A leucine on the helix of AsCystatin, a cystatin from the snake Austrelaps superbus, lay at the heart of the binding site, between a short loop and the C-terminal strand. The starting design was a three-helix minibinder of 67 residues.

Target sequence: IPGGLSPRSVTDPDVQEAAEFAVQEYNALSANAYYYKQLRIVEAQSQVVTGAKYYLTMELMKTKCAKTTGKPKVYKEIQNCELPPKAQQEKLTCRFQVWSCPWLQKIELTKMSCN

Starting binder: SEEELRRAKEEFLRYFRREVLREFRRHGKDREAAEAEELAERLARVIEGPNAAERMRAFAEYILSLL

Modelled complex:
Amino acid sequence: IPGGLSPRSVTDPDVQEAAEFAVQEYNALSANAYYYKQLRIVEAQSQVVTGAKYYLTMELMKTKCAKTTGKPKVYKEIQNCELPPKAQQEKLTCRFQVWSCPWLQKIELTKMSCN
Amino acid sequence: SEEELRRAKEEFLRYFRREVLREFRRHGKDREAAEAEELAERLARVIEGPNAAERMRAFAEYILSLL
Repeated sequence: IPGGLSPRSVTDPDVQEAAEFAVQEYNALSANAYYYKQLRIVEAQSQVVTGAKYYLTMELMKTKCAKTTGKPKVYKEIQNCELPPKAQQEKLTCRFQVWSCPWLQKIELTKMSCN
Repeated sequence: SEEELRRAKEEFLRYFRREVLREFRRHGKDREAAEAEELAERLARVIEGPNAAERMRAFAEYILSLL
């Protein structure tokens, strides 16, 4: 069956790159005034297509970094943001689908669903 | 359902273009309006789940708050 889903290690560099992109896209598309950073990748799968499609389940956490009108923060900057005190912490679980085709120099978020 | 979500996306984009982007352009913020439209279109393209309509509405409110 072409294009079947394969489990992937959450430490795989390709999975990590897709997750970083997903975090940046979530923050660009979310209504929250504060950045959410990655806590962990819960599960990763991939599918062979033209390029690769990654299916990621991730836990994100609201940070103390407010979004400003200037240049958006990139992944590394988002991950450096401090978390609020434990009583105020809210974990968000999101499922992302990311399409990556490196030889076309393309990476796109294709689906996003957060609880 | 998928049909309900598709309809909600169409209604969101129609509202966003007619009301939100119009307010930005009335304030002389044409560049910001173009950026916001691109983001709204990307959000509608990718958003799924039972909270999608609520998240799209919240996105529109957030963008308006940036005026």

The target's leucine, Leu29, lay against binder Leu43 and Phe59. Nearby, binder Arg42 formed a salt bridge with target Glu25, and binder Tyr62 rested on target Ala31. Along the strand, binder Val46 and Glu48 made backbone hydrogen bonds with target Met112, Glu48 also paired with target Lys111, and binder Arg55 reached target Cys114.

All structures and binding outcomes described here were computed, not measured. Each mutant carried one replacement in the binder, made on the best design so far.

## Arg55 to Trp

Arg55, on the binder's third helix, lay against target Cys114 and hydrogen-bonded to its backbone. Carrying Trp here, the binder was predicted to bind better than the starting design, and the replacement was kept. The indole packed against target Tyr26, Ser30, Met112 and Cys114 and hydrogen-bonded to the backbone of Leu29. Binder Leu39 and Ile47 also gained contact with target Leu29 and Met112, respectively. The broad ring probably helped by spanning the target's helix and strand.

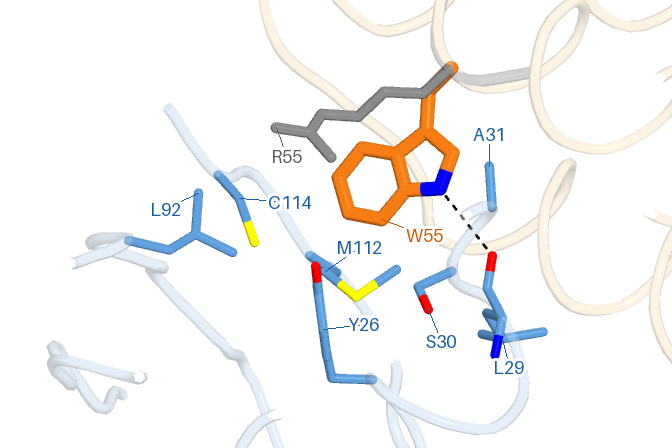
Arg55 to Trp, with the old side chain gray, the new one orange, and target residues, including Tyr26, Leu29, Met112 and Cys114, blue. Only one of the repeated predictions is pictured each time, with dashes for its possible hydrogen bonds; the text counts only contacts that most of the models share.

## Phe24 to Tyr

Phe24, on the binder's first helix, had no lasting contact with the target. The Tyr mutant's predicted binding far outperformed the best design so far, and it was carried forward. Tyr24 made no stable contact either, so the interface contacts did not explain the gain.

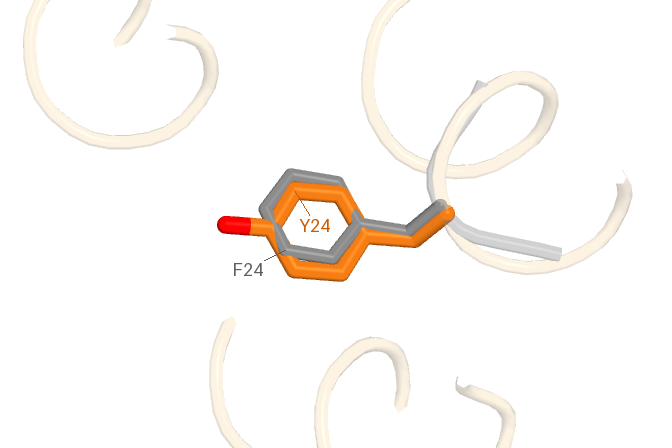
Phe24 to Tyr, with no target residue near enough to draw.

## Arg42 to His

Arg42, on the binder's second helix, paired with target Glu25 and leaned on Leu29. When it became His, predicted binding went down, so Arg stayed. His42 still touched target Leu29, and binder Glu48 gained a backbone hydrogen bond to target Ser113, but the salt bridge gave way to a hydrogen bond. The shorter, mostly neutral histidine was probably a poorer partner for the carboxylate.

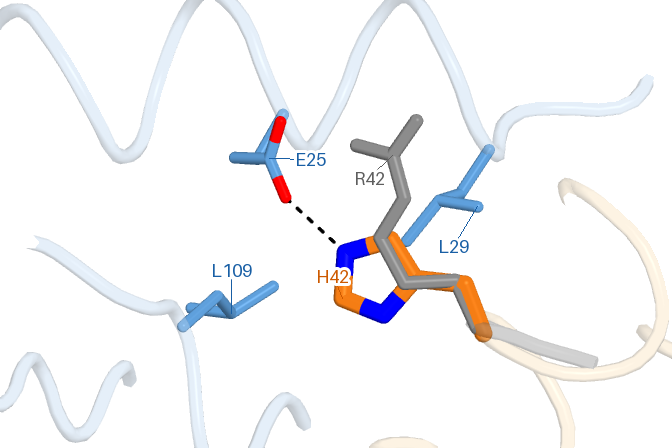
Arg42 to His, beside target Glu25, Leu29 and Leu109.

## Ala58 to Glu

Ala58, on the binder's third helix, only grazed target Ala31. Against the target, the Glu form was predicted to perform slightly better than the best design so far, and it was adopted. Glu58 was just as peripheral, so no new contact accounted for the small gain. A charged group may have suited the watery rim of the interface.

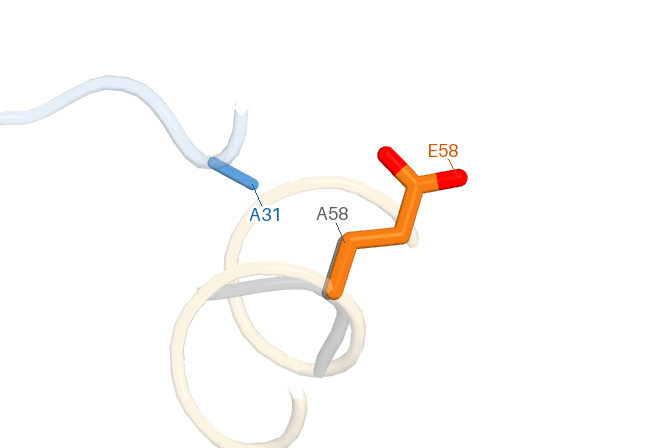
Ala58 to Glu, beside target Ala31.

## Arg6 to Glu

Arg6, early in the binder's first helix, made no persistent target contact. With Glu in its place, the binder was expected to bind like the best design so far, and Arg was retained. Glu6 also stayed off the target, which probably explained why reversing the charge mattered little.

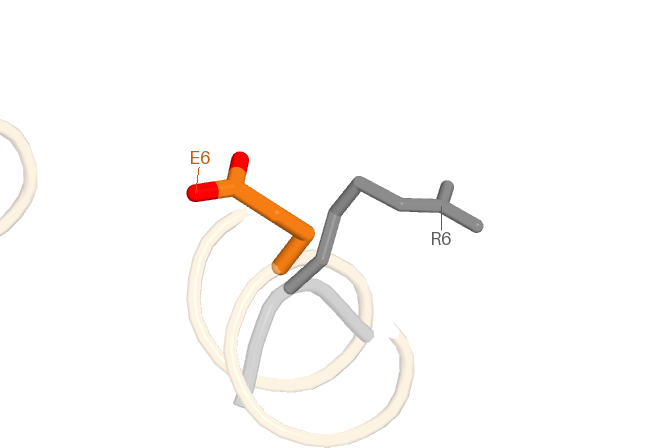
Arg6 to Glu, with no target residue within drawing range.

## Trp55 to Phe

Binder Trp55 covered target Tyr26, Ser30, Met112 and Cys114 and hydrogen-bonded to the Leu29 backbone. The Phe mutant's computed binding fell far short of the best design so far, and it was dropped. Phe55 packed against target Tyr26, Leu29, Ser30 and Met112, but lost Cys114 and the hydrogen bond. Binder Leu39 and Tyr62 parted from target Leu29 and Ala33, although binder Asn51 gained hydrogen bonds to target Cys114 and Asn115. A smaller ring without the indole NH was apparently not enough.

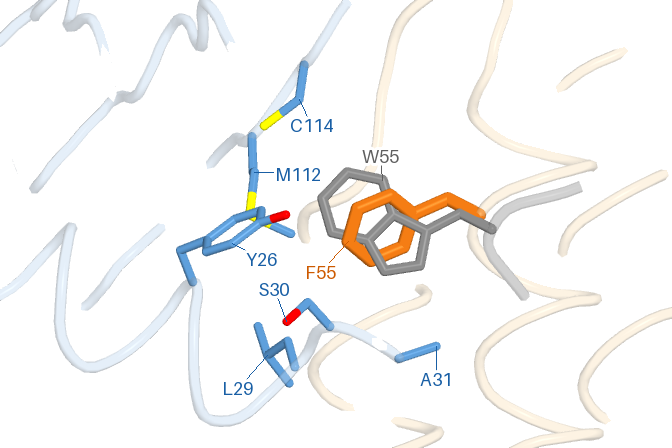
Trp55 to Phe, among target Tyr26, Leu29, Ser30, Met112 and Cys114.

## Arg45 to Pro

Arg45, on the binder's second helix, merely brushed target Thr110. When Pro replaced it, predicted binding dropped sharply, and the mutant was set aside. Pro45 made a backbone hydrogen bond to target Lys111, but binder Lys9 now lay near that same positive residue. Binder Leu39 shifted from target Leu29 to Ala28, and binder Tyr62 added target Asn32. Proline, which lacks a backbone NH, probably distorted the helix just before the segment that paired with the target's strand.

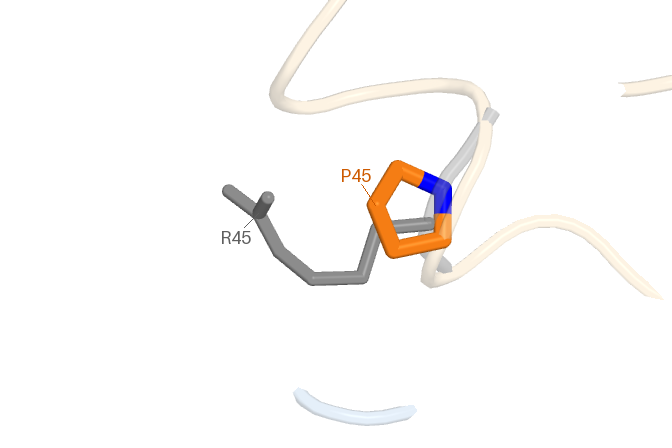
Arg45 to Pro, with no target residue close enough to show.

## Phe59 to Tyr

Phe59, on the binder's third helix, rested on target Leu29. The Tyr form was predicted to perform on a par with the best design so far, and Phe stayed. Tyr59 kept that contact, added target Ser30 and hydrogen-bonded to the Ala28 backbone. Binder Asn51 bonded to the backbone of target Cys114, while binder Tyr62 lost target Ala33. The new bonds may only have repaid the cost of taking polar groups out of water.

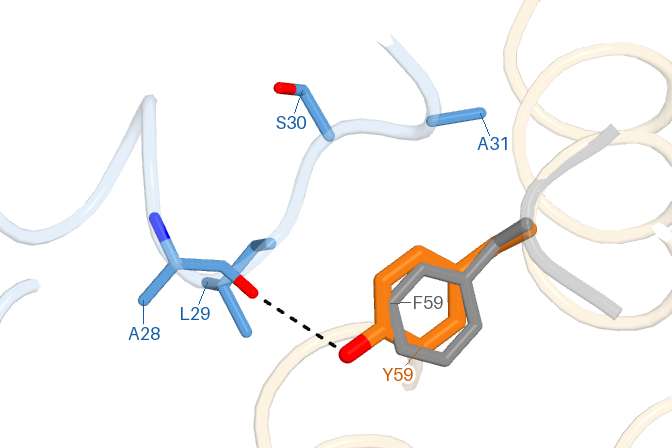
Phe59 to Tyr, beside target Ala28, Leu29, Ser30 and Ala31.

## Glu58 to Leu

Binder Glu58 had only a glancing contact with target Ala31. Carrying Leu here, the binder was predicted to bind far worse than the best design so far, so Glu remained. Leu58 came no more firmly against the target, and binder Leu39 lost target Leu29. A larger nonpolar group with little to cover may have been unfavorable, though the contacts hardly explained so large a loss.

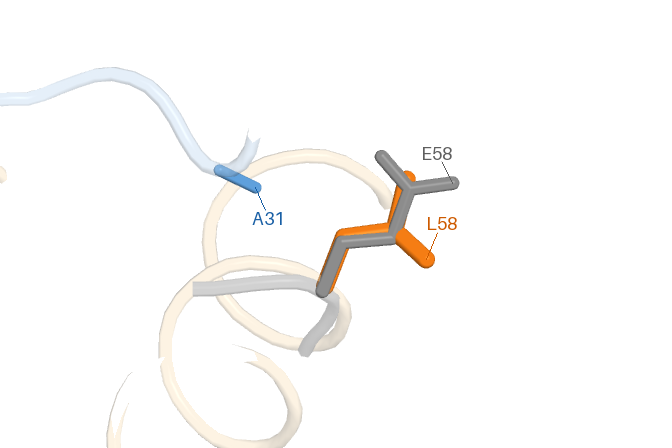
Glu58 to Leu, next to target Ala31.

## Val46 to Tyr

Binder Val46 lay along target Leu109, Thr110, Lys111 and Met112, pairing backbones with the last. The Tyr mutant's modelled binding greatly underperformed the best design so far, and Val was kept. Tyr46 preserved the backbone pairing, touched target Leu29, Leu109 and Thr110, and hydrogen-bonded to the Leu109 backbone, but no longer packed against Lys111 or Met112. The ring was probably too bulky to sit snugly on the strand.

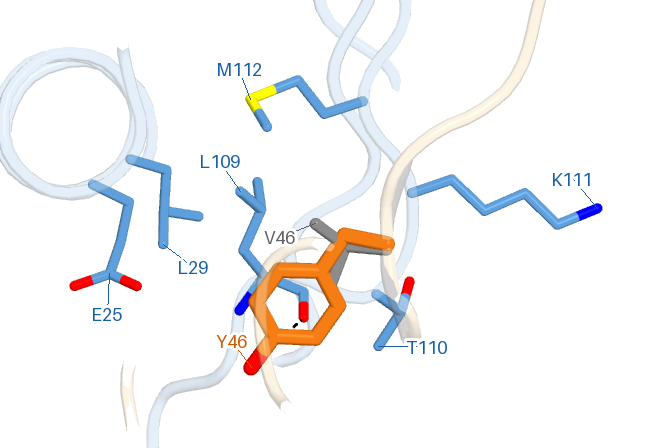
Val46 to Tyr, with target Glu25, Leu29 and Leu109 through Met112.

## Phe59 to Gly

The ring of binder Phe59 helped cover target Leu29. When it was replaced by Gly, predicted binding fell steeply, and the mutant was discarded. The complex could not be modelled reliably, leaving its contacts uncertain. Glycine probably removed packing that both Phe and Tyr supplied, and it may also have loosened the helix.

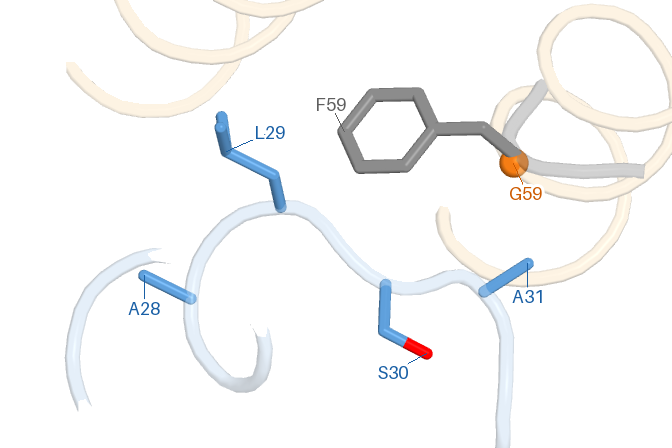
Phe59 to Gly, near target Ala28, Leu29, Ser30 and Ala31.

## Leu39 to Glu

Leu39, on the binder's second helix, pressed against target Leu29. The Glu form was computed to perform far worse than the best design so far and was not kept. Glu39 scarcely reached target Ala28 and Leu29, and binder Val46 lost target Lys111, although binder Asn51 bonded to the backbone of target Cys114. A carboxylate was probably ill suited to this nonpolar patch.

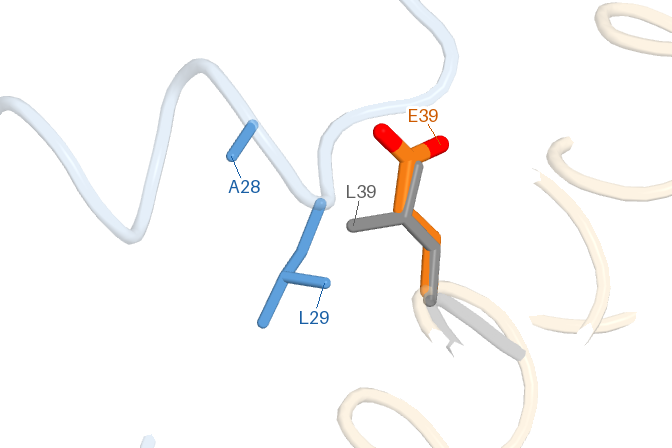
Leu39 to Glu, beside target Ala28 and Leu29.

## Tyr62 to Arg

Binder Tyr62 lay over Ala31 and Ala33 of the target's loop. With Arg there, the binder was expected to bind far worse than the best design so far, and Tyr stayed. Arg62 touched the same alanines, but binder Leu39 lost target Leu29. A flat ring may have covered their methyl groups better than a flexible, charged chain.

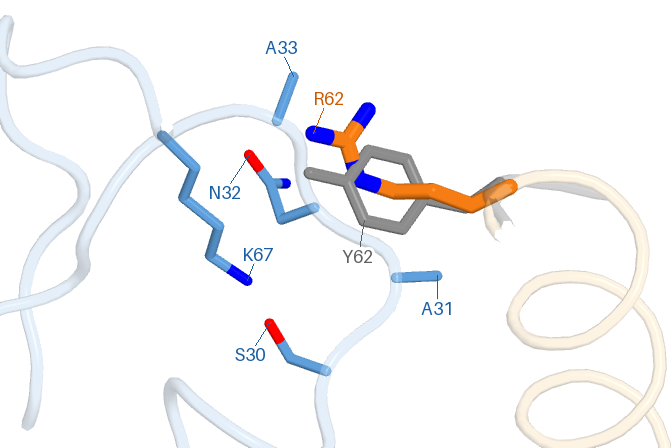
Tyr62 to Arg, with target Ala31, Asn32, Ala33 and Lys67.

## Trp55 to Met

Binder Trp55 stretched from target Tyr26 and Ser30 to Met112 and Cys114. The Met mutant's predicted binding trailed far behind the best design so far, and it was rejected. Met55 packed only against target Ser30, while binder Leu39 and Tyr62 lost target Leu29 and Ala33. Nonpolar character alone seemed unable to replace the indole's breadth and hydrogen bond.

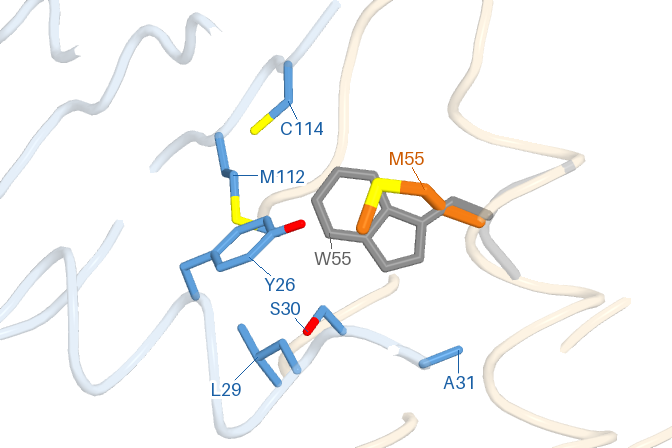
Trp55 to Met, among target Tyr26, Ser30, Met112 and Cys114.

## Leu39 to Arg

Binder Leu39 belonged to the cluster around target Leu29. When it became Arg, computed binding went down, so Leu remained. Arg39 only skimmed target Ala28, Leu29 and Pro72, while binder Arg42 gained a hydrogen bond to the backbone of target Leu109. Since both charges had fared worse, the position probably needed nonpolar packing.

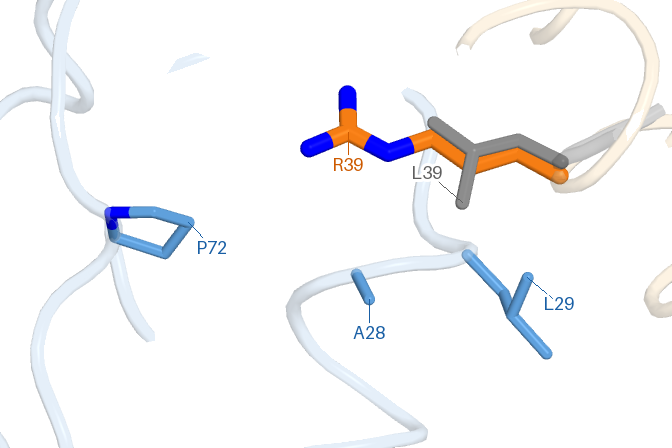
Leu39 to Arg, near target Ala28, Leu29 and Pro72.

## Arg45 to Leu

Binder Arg45 made only marginal contact with target Thr110. Against the target, the Leu form was predicted to perform about as well as the best design so far, which stood unchanged. Leu45 touched the threonine just as lightly. This suggested that the earlier loss with proline arose from the backbone rather than from the missing charge.

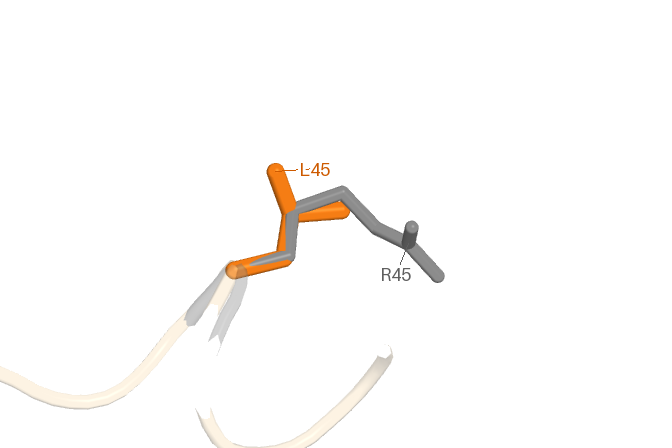
Arg45 to Leu, with no target residue near enough to appear.

## Trp55 to Gln

Besides packing across the site, binder Trp55 donated a hydrogen bond to the backbone of target Leu29. Carrying Gln, the binder was predicted to bind worse than the best design so far, and Trp stayed. Gln55 only brushed target Cys114 and Asn115, and binder Leu39 and Tyr62 again lost target Leu29 and Ala33. A hydrogen bond donor apparently could not settle here without the ring.

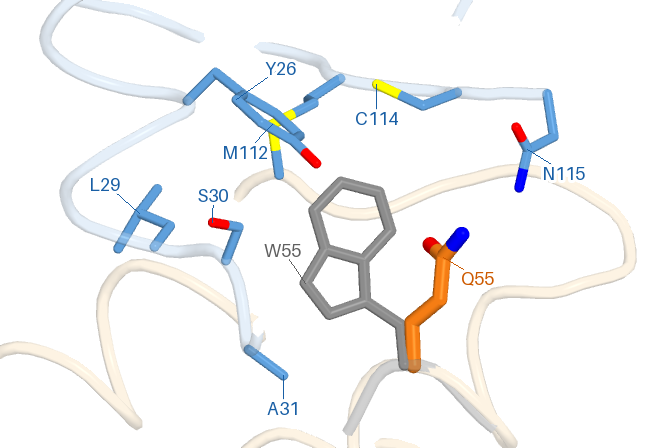
Trp55 to Gln, with target Tyr26, Leu29, Met112, Cys114 and Asn115.

## Trp55 to Arg

This replacement restored the binder's original residue where Trp55 had covered target Tyr26, Ser30, Met112 and Cys114. The mutant's modelled binding fell far below the best design so far, and it was not carried forward. Arg55 held no stable target contact, not even its original one with Cys114, and binder Tyr62 lost target Ala33. The other retained replacements apparently could not compensate for the missing indole.

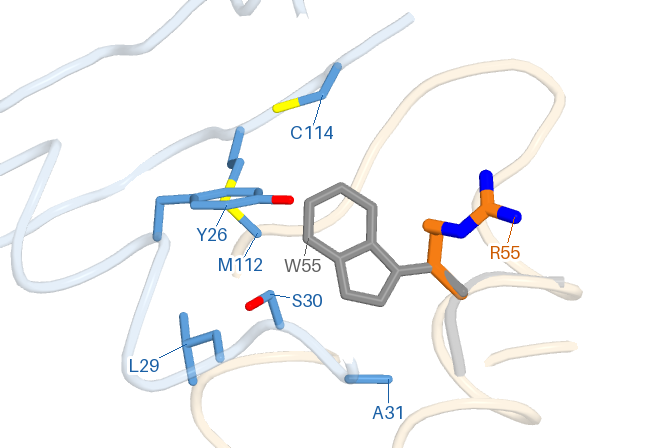
Trp55 to Arg, near target Tyr26, Leu29, Met112 and Cys114.

## Arg45 to Trp

Binder Arg45 sat at the interface's edge, just reaching target Thr110. When Trp took its place, predicted binding stayed about level, and Arg was retained. Trp45 likewise only grazed the threonine, while binder Asn51 gained a hydrogen bond to the backbone of target Cys114. The large ring seemed to offer little without a surface to cover.

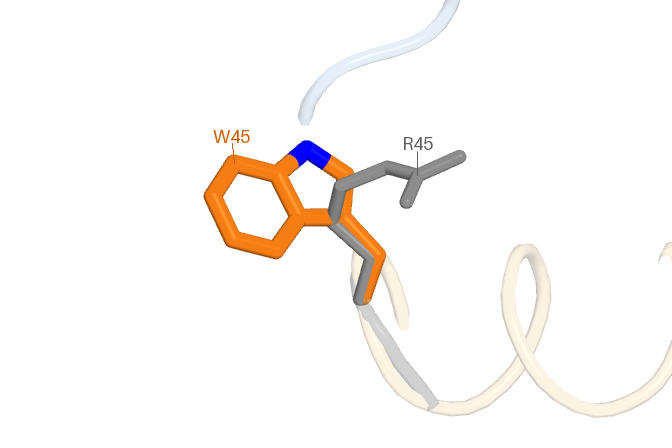
Arg45 to Trp, with no target residue close enough to draw.

## What the target favored

The best design overall combined Arg55 to Trp, Phe24 to Tyr and Ala58 to Glu. It was predicted to bind far better than the starting design, and its interface was modelled with confidence.

Final binder: SEEELRRAKEEFLRYFRREVLREYRRHGKDREAAEAEELAERLARVIEGPNAAEWMREFAEYILSLL

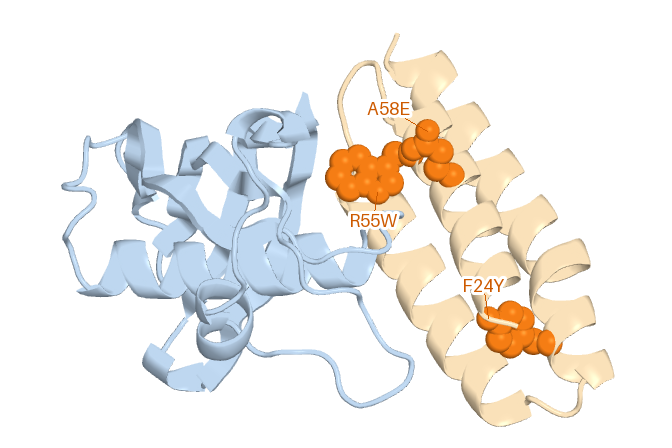
The final complex, with the target pale blue, the binder pale orange, and the side chains that differ from the start as orange spheres.

The predictions favored a binder that held the target's helix and strand together. Binder Leu39, Leu43 and Phe59 gave target Leu29 a nonpolar surround, with Tyr also tolerated at position 59, while binder Arg42 supplied a long, positive partner for target Glu25. On the strand, the compact binder Val46 and nearby Glu48 paired with the backbone of target Met112, and Glu48 formed a salt bridge with target Lys111. Binder Trp55 joined the two surfaces with a broad, hydrogen-bonding ring that no tested alternative matched, and the ring of binder Tyr62 covered target Ala31 and Ala33.

Outside these main contacts, the predictions strongly preferred Tyr to Phe at binder position 24, for no visible reason, and slightly preferred Glu to Ala at 58. They were indifferent to a charge reversal at 6 and to Leu or Trp at 45. They disfavored a charge at 39, His at 42, Pro at 45, a bulky ring at 46, the loss of the indole at 55, Leu at 58, Gly at 59 and Arg at 62.